The target is an SgcJ/EcaC family oxidoreductase from Bradyrhizobium.

Target sequence: MSVSIAQAGPKEDAARLVERWSKAFADADLDGIVSLYAPEATMIGTFGKVVMTKPEQIRKYFEATILNSRPNTVALQSAETLLIDERTVVLAGFDTISGVMKDGQPYSSVGRVTFVIAKQGSDWKIVHLHRSPLPKT

Starting nanobody, numbered sequentially along the chain: EVQLVESGGGLVQAGGSLGLSCSASGLDVSDSIMGWYRQAPGKQREFVARIDINGNTNYADTVKGRFTISRDNAKNTVYLQMNSLKPEDTAVYYCSSFLFDEGRYWGQGTLVTVSS

The two are predicted to dock like this:
């Protein structure tokens, strides 16, 4: 008698983390967003000119982003996952961030995004995020 | 430091034309949603025109067909060509940029006065 124990692997766990990140972003859940990052995580925002290396920098980034427009959404259009090992996944793809500016005008921003996601203890955490705008033609 | 500097404002007769410019520094106009807003005395600032990062444009109903927004990425400059001007177009015109993760920036404004 064999028992199937394959329920979810590292790729699926990483994808679920990105879904939680997307939901927290859409809900303007600042504590929820920040909780998904490892303490040592680094991040480059879409139009940022620095690498954020401290939790408070990442928190301030999302706090400002949430205040600039509401509601906001982020939708992953396509993504590829790379399993580095059982505890480390790279997820890379394209997403669309959309929202409504304070004056009521809509915006949309398609970007290239890379997540490096690692299992730390029992939890999967974002250890690096880089988002950049699409290249101009 | 982001700066937006408008120019080209002035006095013009009704039916005339005027071109406004907005020179940007500290950001790339090709990466931003760039726009023009205006504020007449005693009124709220209102949207006039917008150009997004893909070059798609949008206009307020009151200016459609008369005003044209454009962008010169090499000069990092946005323009507003205003034709068939009316006295009700009299306002301070503001250049604006929006980056969702940095917010909205405003220029100092340039006055356009349309005499009848």
């Amino acid at each position: 008698m064999s028992v199937s124990i394959a329920q979810a692997g590292p790729k699926e766990d990483a994808a679920r983390l990105v879904e939680r990140w997307s939901k927290a972003f859409a809900d303007a859940d600042l504590d929820g967003i920040v909780s998904l990052y490892a303490p040592e995580a680094t991040m480059i925002g879409t139009f940022g000119k620095v690498v954020m290396t401290k939790p408070e920098q990442i928190r301030k980034y999302f706090e400002a982003t949430i205040l600039n427009s509401r509601p906001n959404t982020v939708a992953l259009q396509s993504a590829e996952t790379l399993l580095i090992d059982e505890r480390t996944v790279v997820l890379a793809g394209f997403d669309t961030i959309s929202g409504v500016m304070k004056d009521g005008q809509p915006y949309s921003s398609v970007g290239r995004v890379t997540f490096v996601i690692a299992k730390q203890g029992s939890d999967w955490k974002i250890v690096h995020l880089h988002r950049s705008p699409l290249p101009k033609t | 430091e982001v700066q937006l500097v408008e120019s080209g404002g002035g006095l013009v007769q009704a039916g005339g034309s005027l071109g406004l410019s907005c020179s940007a520094s500290g950001l790339d106009v090709s990466d931003s949603i760039m726009g023009w807003y205006r504020q007449a005395p005693g009124k709220q600032r209102e949207f006039v025109a917008r150009i997004d990062i893909n070059g798609n444009t949008n206009y307020a109903d009151t200016v459609k067909g008369r005003f044209t927004i454009s962008r010169d990425n090499a000069k990092n400059t946005v323009y507003l060509q205003m034709n068939s001007l009316k006295p009700e177009d009299t306002a301070v015109y503001y250049c604006s940029s929006f980056l969702f993760d940095e917010g909205r920036y405003w220029g100092q404004g340039t006055l356009v006065t349309v005499s009848s």

All structures and effects described here come from a structural model, so they are plausible predictions that no experiment has checked.

The first step is F100Q+G103N, in the binder's CDR3. Phe100 lies against target Thr46, Phe47, Thr65, Ile97, Tyr107 and Ser109, and its backbone hydrogen-bonds to Asn68, which binder Gly103 only grazes. Computed binding drops sharply. The model cannot place the variant reliably, so there are no new contacts to read. A polar glutamine probably fills the ring's largely hydrophobic site poorly, though either substitution could be responsible.

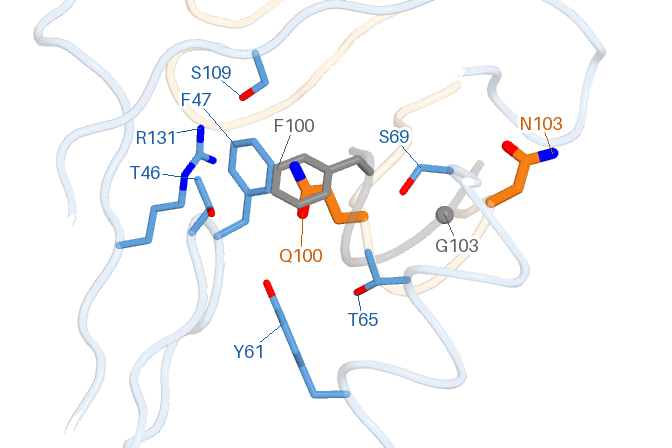
F100Q+G103N near target Thr46, Phe47, Tyr61 and Thr65, with old side chains gray, new ones orange and target residues blue. Each close-up shows one of several predicted models, with close polar atoms joined by dashes; the text goes by what most predictions agree on, which may be fewer bonds.

F100N+D101M+G103L changes the same positions plus binder Asp101, which hydrogen-bonds to target Tyr61 and the backbone of Thr46 and Phe47. This variant is far less likely to bind, by the model, and its position is again uncertain. Methionine cannot reproduce the carboxylate's hydrogen bonds, which may compound the loss of the ring.

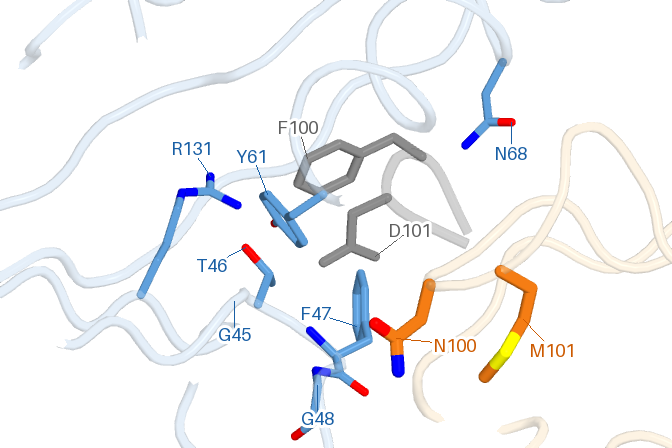
F100N and D101M laid onto the parent's pose, near target Thr46, Phe47, Tyr61 and Asn68.

Next comes S30W+F98V. In CDR1, Ser30 touches target Lys136, while Phe98 in CDR3 rests against target Asn68, Met101 and Tyr107. The calculation strongly disfavors the pair and finds no dependable binding geometry. Valine may be too short to span that surface, or tryptophan too bulky for its place.

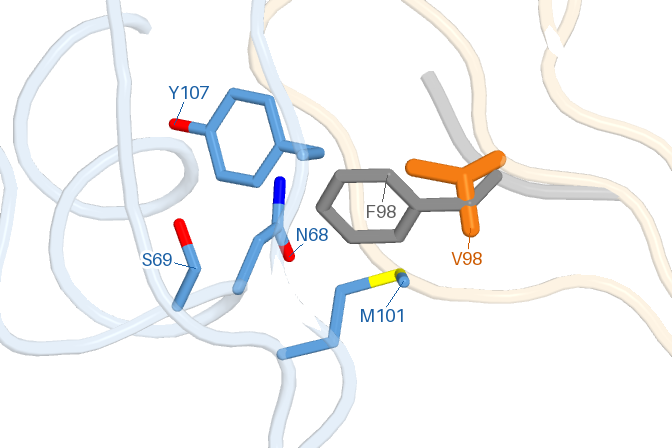
F98V laid onto the parent's pose, near target Asn68, Ser69, Met101 and Tyr107.

G103A adds just a methyl group to the binder glycine beside target Asn68. Predicted affinity decreases steeply, and no trustworthy pose remains. So faint a contact does not explain this. The loop may need a backbone shape that suits only glycine, or lack room for a side chain. Either could also account for the earlier asparagine and leucine variants.

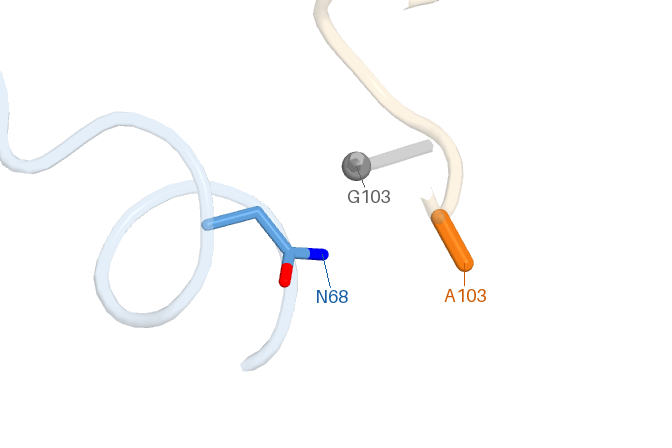
G103A beside target Asn68.

F98M+D101V replaces the binder ring on target Met101 and Tyr107 and the carboxylate bonded to the Thr46–Phe47 loop. Computed binding goes down, with the placement unresolved. Both new side chains are hydrophobic, but they offer neither a flat face nor strong hydrogen-bond acceptors, and either loss may matter.

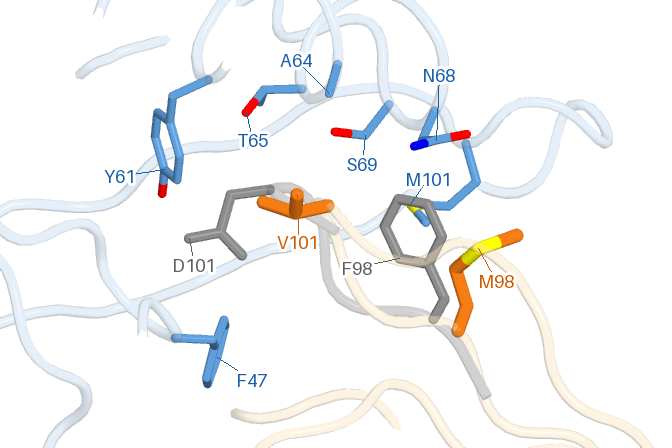
F98M+D101V near target Phe47, Tyr61, Asn68 and Met101.

F98L alters only the ring that meets target Asn68, Met101 and Tyr107. The variant is less likely to bind, by the model, and does not settle into a reliable pose. Since leucine is also hydrophobic, the site probably depends on phenylalanine's size and flat shape.

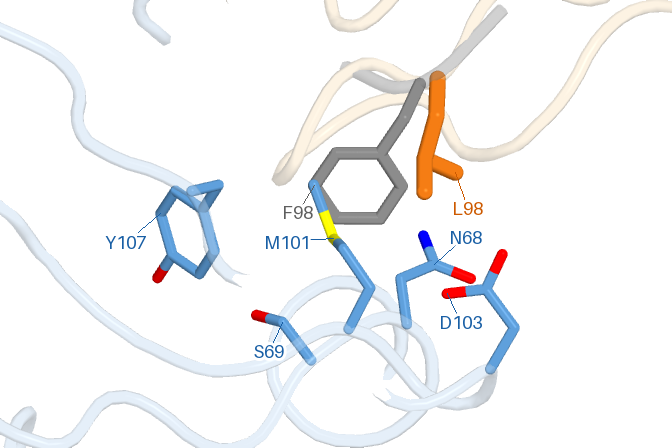
F98L near target Asn68, Met101 and Tyr107.

N54Y moves to CDR2, where Asn54 makes no lasting contact with the target. Predicted affinity increases. Tyr54 hydrogen-bonds to the backbone of target Val110 and leans on Leu134, although binder Ser30 stops packing against Lys136. The longer side chain apparently reaches a strand that asparagine cannot, pairing a hydroxyl with a nonpolar ring. This variant becomes the parent.

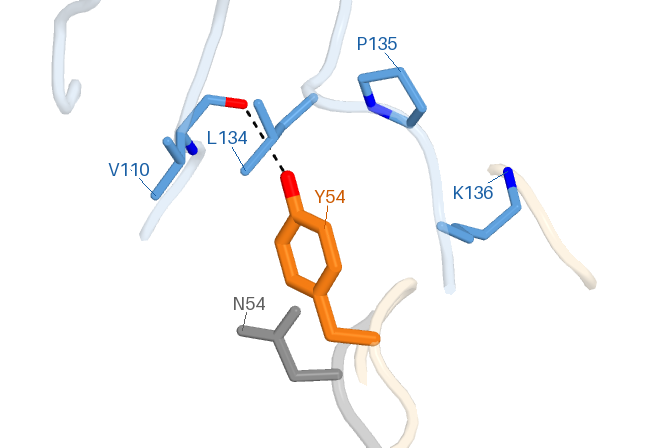
N54Y near target Val110, Leu134 and Lys136.

In R50N+E102M, binder Arg50 of CDR2 starts with a hydrogen bond to target Gln105, and Glu102 of CDR3 just brushes target Phe47, Gly48 and Asn68. The calculation favors the pair, and both are carried forward. Met102 packs against target Phe47, Asn50 only skims Met101 and Gln105, and Tyr54 trades its packing on Leu134 for Val110. Methionine plausibly suits an aromatic neighbor better than a charged glutamate does, but the contributions cannot be separated.

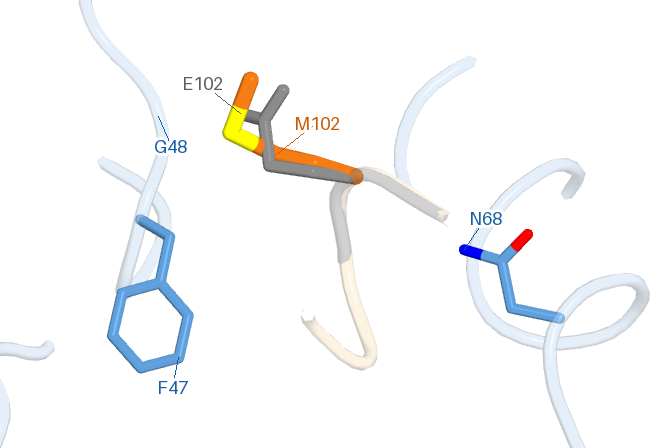
E102M near target Phe47, Gly48 and Asn68.

G26V+D31F changes CDR1. Gly26 now only grazes target Lys49, while Asp31 touches target Phe47 and forms a salt bridge with Lys136. Computed binding falls. Val26 has no stable contact, Phe31 lies against target Phe47 and Pro133, and binder Ile53 gains a backbone hydrogen bond to Lys136. The Lys136 salt bridge disappears, as does the one between binder Arg104 and target Asp103. The added packing may not repay those losses, or valine may strain the loop.

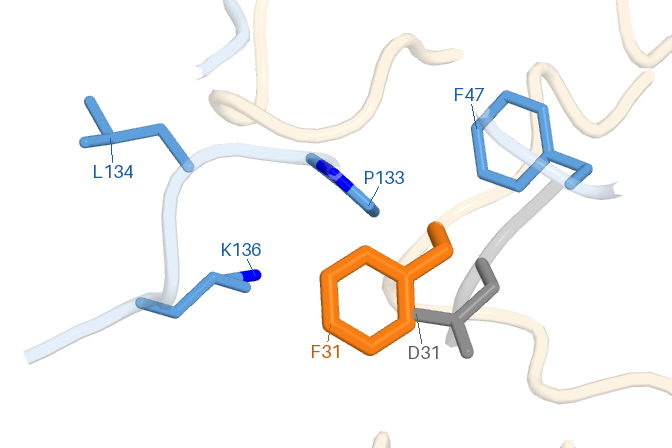
D31F near target Phe47, Pro133 and Lys136.

The next step is S30A+Y54K+F98Y. In the parent, the Ser30 backbone hydrogen-bonds to target Lys136, Tyr54 holds Val110, and Phe98 covers Asn68, Met101 and Tyr107. The calculation disfavors the combination. Ala30 merely touches Lys136, and Lys54 loses hold of the target. Tyr98 hydrogen-bonds to target Ser69, while binder Phe100 gains target Phe25 but gives up Thr46, Phe47 and its bond to Asn68. Both the lost Tyr54 contact and the rearranged CDR3 are plausible causes.

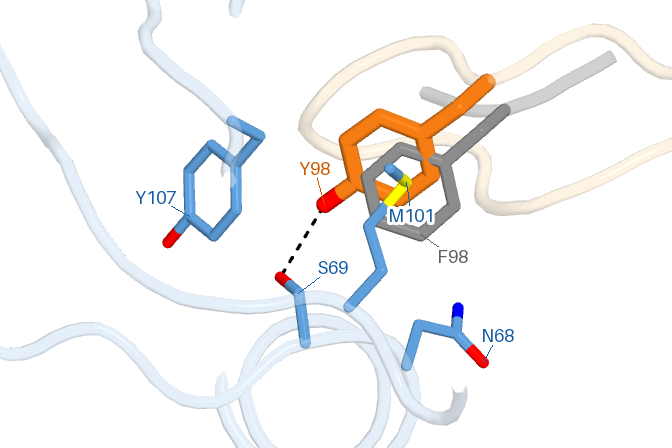
F98Y near target Asn68, Ser69, Met101 and Tyr107.

I53Y+Y54L+F100L replaces Ile53, which scarcely reaches target Lys136, along with the binder rings on Val110 and in the site around Ile97. Predicted affinity decreases. Tyr53 takes over the backbone bond to Val110 and touches Ser108 and Ser109, while Leu54 makes no lasting contact. Leu100 keeps Thr65, Tyr107 and the Asn68 bond, but binder positions 100 to 102 all stop packing against target Phe47. Leucine likely underfills the site, although it is not tested alone.

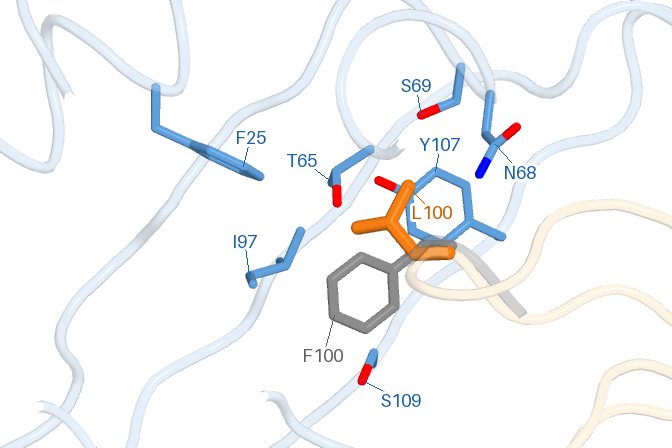
F100L near target Thr65, Asn68, Ile97 and Tyr107.

S32A+I53P+N56S involves peripheral binder residues: Ser32 and Asn56 have no stable target contact, and Ile53 only brushes Lys136. Computed binding goes up, making this the new parent. Ala32 and Ser56 stay clear of the target and Pro53 still just grazes Lys136, so the contacts do not explain the gain. Proline might stiffen CDR2 in a useful shape, but no substitution can be credited individually.

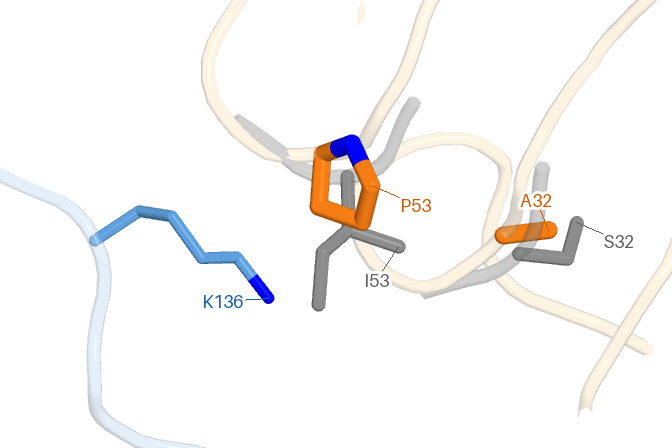
S32A and I53P near target Lys136.

R104Q removes the CDR3 arginine that pairs with target Asp103. Predicted affinity is essentially unchanged, and the parent stays. Gln104 only skims target Met101. The salt bridge seems to contribute little, perhaps because water competes for the charges.

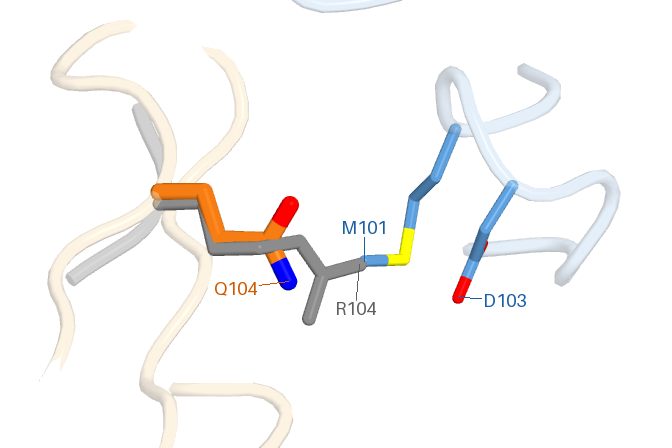
R104Q near target Met101 and Asp103.

D28A changes a CDR1 aspartate with no lasting target contact. Computed binding holds level, and the substitution is not kept. Alanine makes no stable contact either, consistent with a position outside the interface.

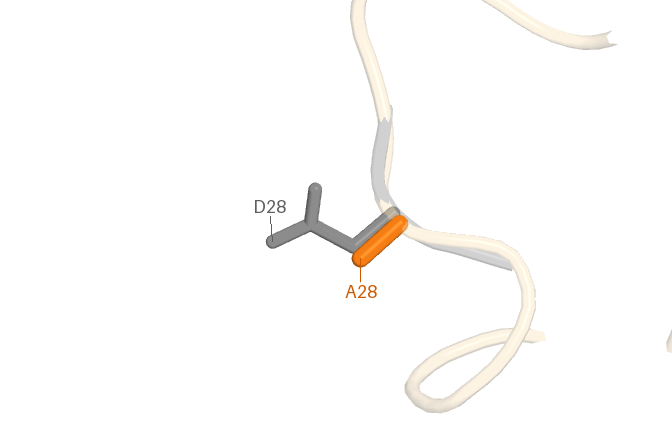
D28A, with no target residue close enough to be drawn.

Y54H+F98L replaces binder Tyr54, now against target Val110 and Lys136, and Phe98, still against Asn68, Met101 and Tyr107. By the model, this variant is much less likely to bind. His54 touches Ser108 without the Val110 bond, and Leu98 retains only Met101. F98L was already disfavored alone in an earlier parent, and histidine's shorter reach probably adds to the cost.

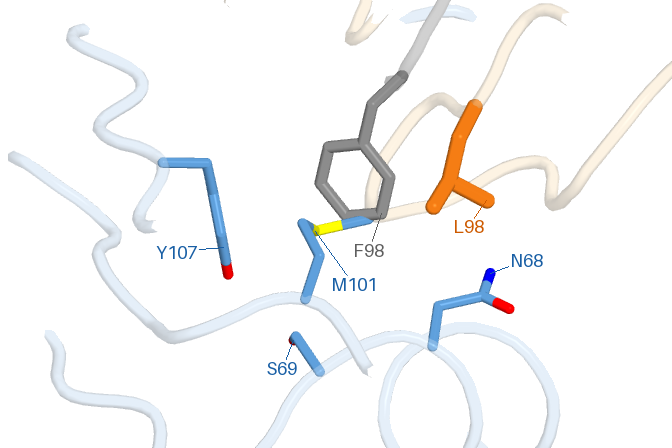
F98L near target Asn68, Met101 and Tyr107.

L99W+F100L+D101S rewrites the middle of CDR3, where Leu99 touches target Phe47, Phe100 fills the neighboring site, and Asp101 bonds to Tyr61 and the Thr46–Phe47 backbone. The calculation heavily disfavors it. The binder shifts, with Trp99 against target Thr46, Phe47 and Ser109, and Tyr54 bonding to the Leu134 backbone. Leu100 again covers less surface, Ser101 merely touches Tyr61, and Met102 leaves target Phe47. The tryptophan apparently cannot make up for the lost packing and hydrogen bonds, and may itself displace the loop.

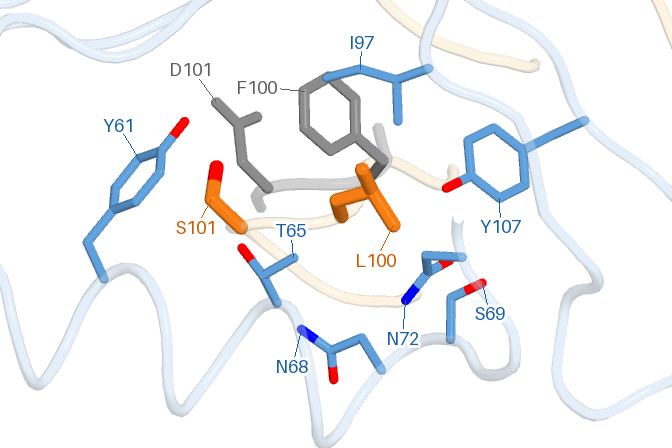
F100L and D101S near target Tyr61, Thr65, Asn68 and Tyr107.

The best design overall carries S32A+R50N+I53P+N54Y+N56S+E102M. It has a confidently modelled interface and is far more likely to bind than the starting nanobody, by the model.

Final sequence: EVQLVESGGGLVQAGGSLGLSCSASGLDVSDAIMGWYRQAPGKQREFVANIDPYGSTNYADTVKGRFTISRDNAKNTVYLQMNSLKPEDTAVYYCSSFLFDMGRYWGQGTLVTVSS

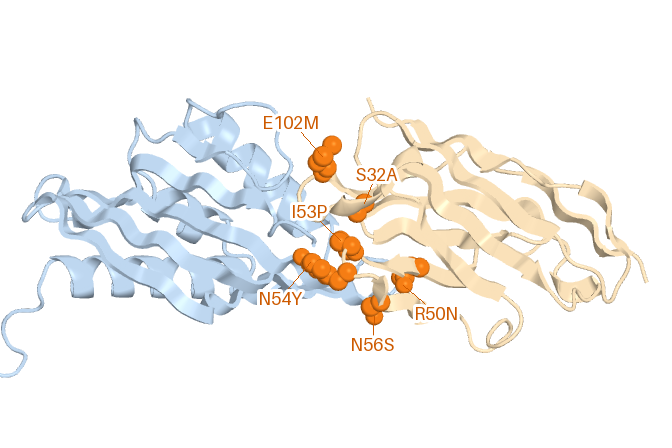
The final complex, with the target pale blue, the binder pale orange and side chains that differ from the start as orange spheres.

The predictions favor a binder that keeps its CDR3 core: Phe98 against target Met101 and Tyr107, Phe100 reaching from Phe47 to Ile97, Asp101 bonded to Tyr61 and the Thr46–Phe47 backbone, and glycine at 103. The evidence is most direct for Phe98 and Gly103, since Phe100 and Asp101 change only in combinations.

Around that core, the model favors tyrosine at binder position 54 to reach the Val110 backbone. Met102 against target Phe47 is favored together with Asn50, and Pro53 together with Ala32 and Ser56. Asp31 appears worth keeping opposite target Lys136, whereas binder Asp28 and Arg104 tolerate the replacements tried. The calculations argue against a side chain at binder position 103, smaller or polar replacements for the CDR3 phenylalanines, and exchanging the aspartates at 31 and 101 for hydrophobic bulk.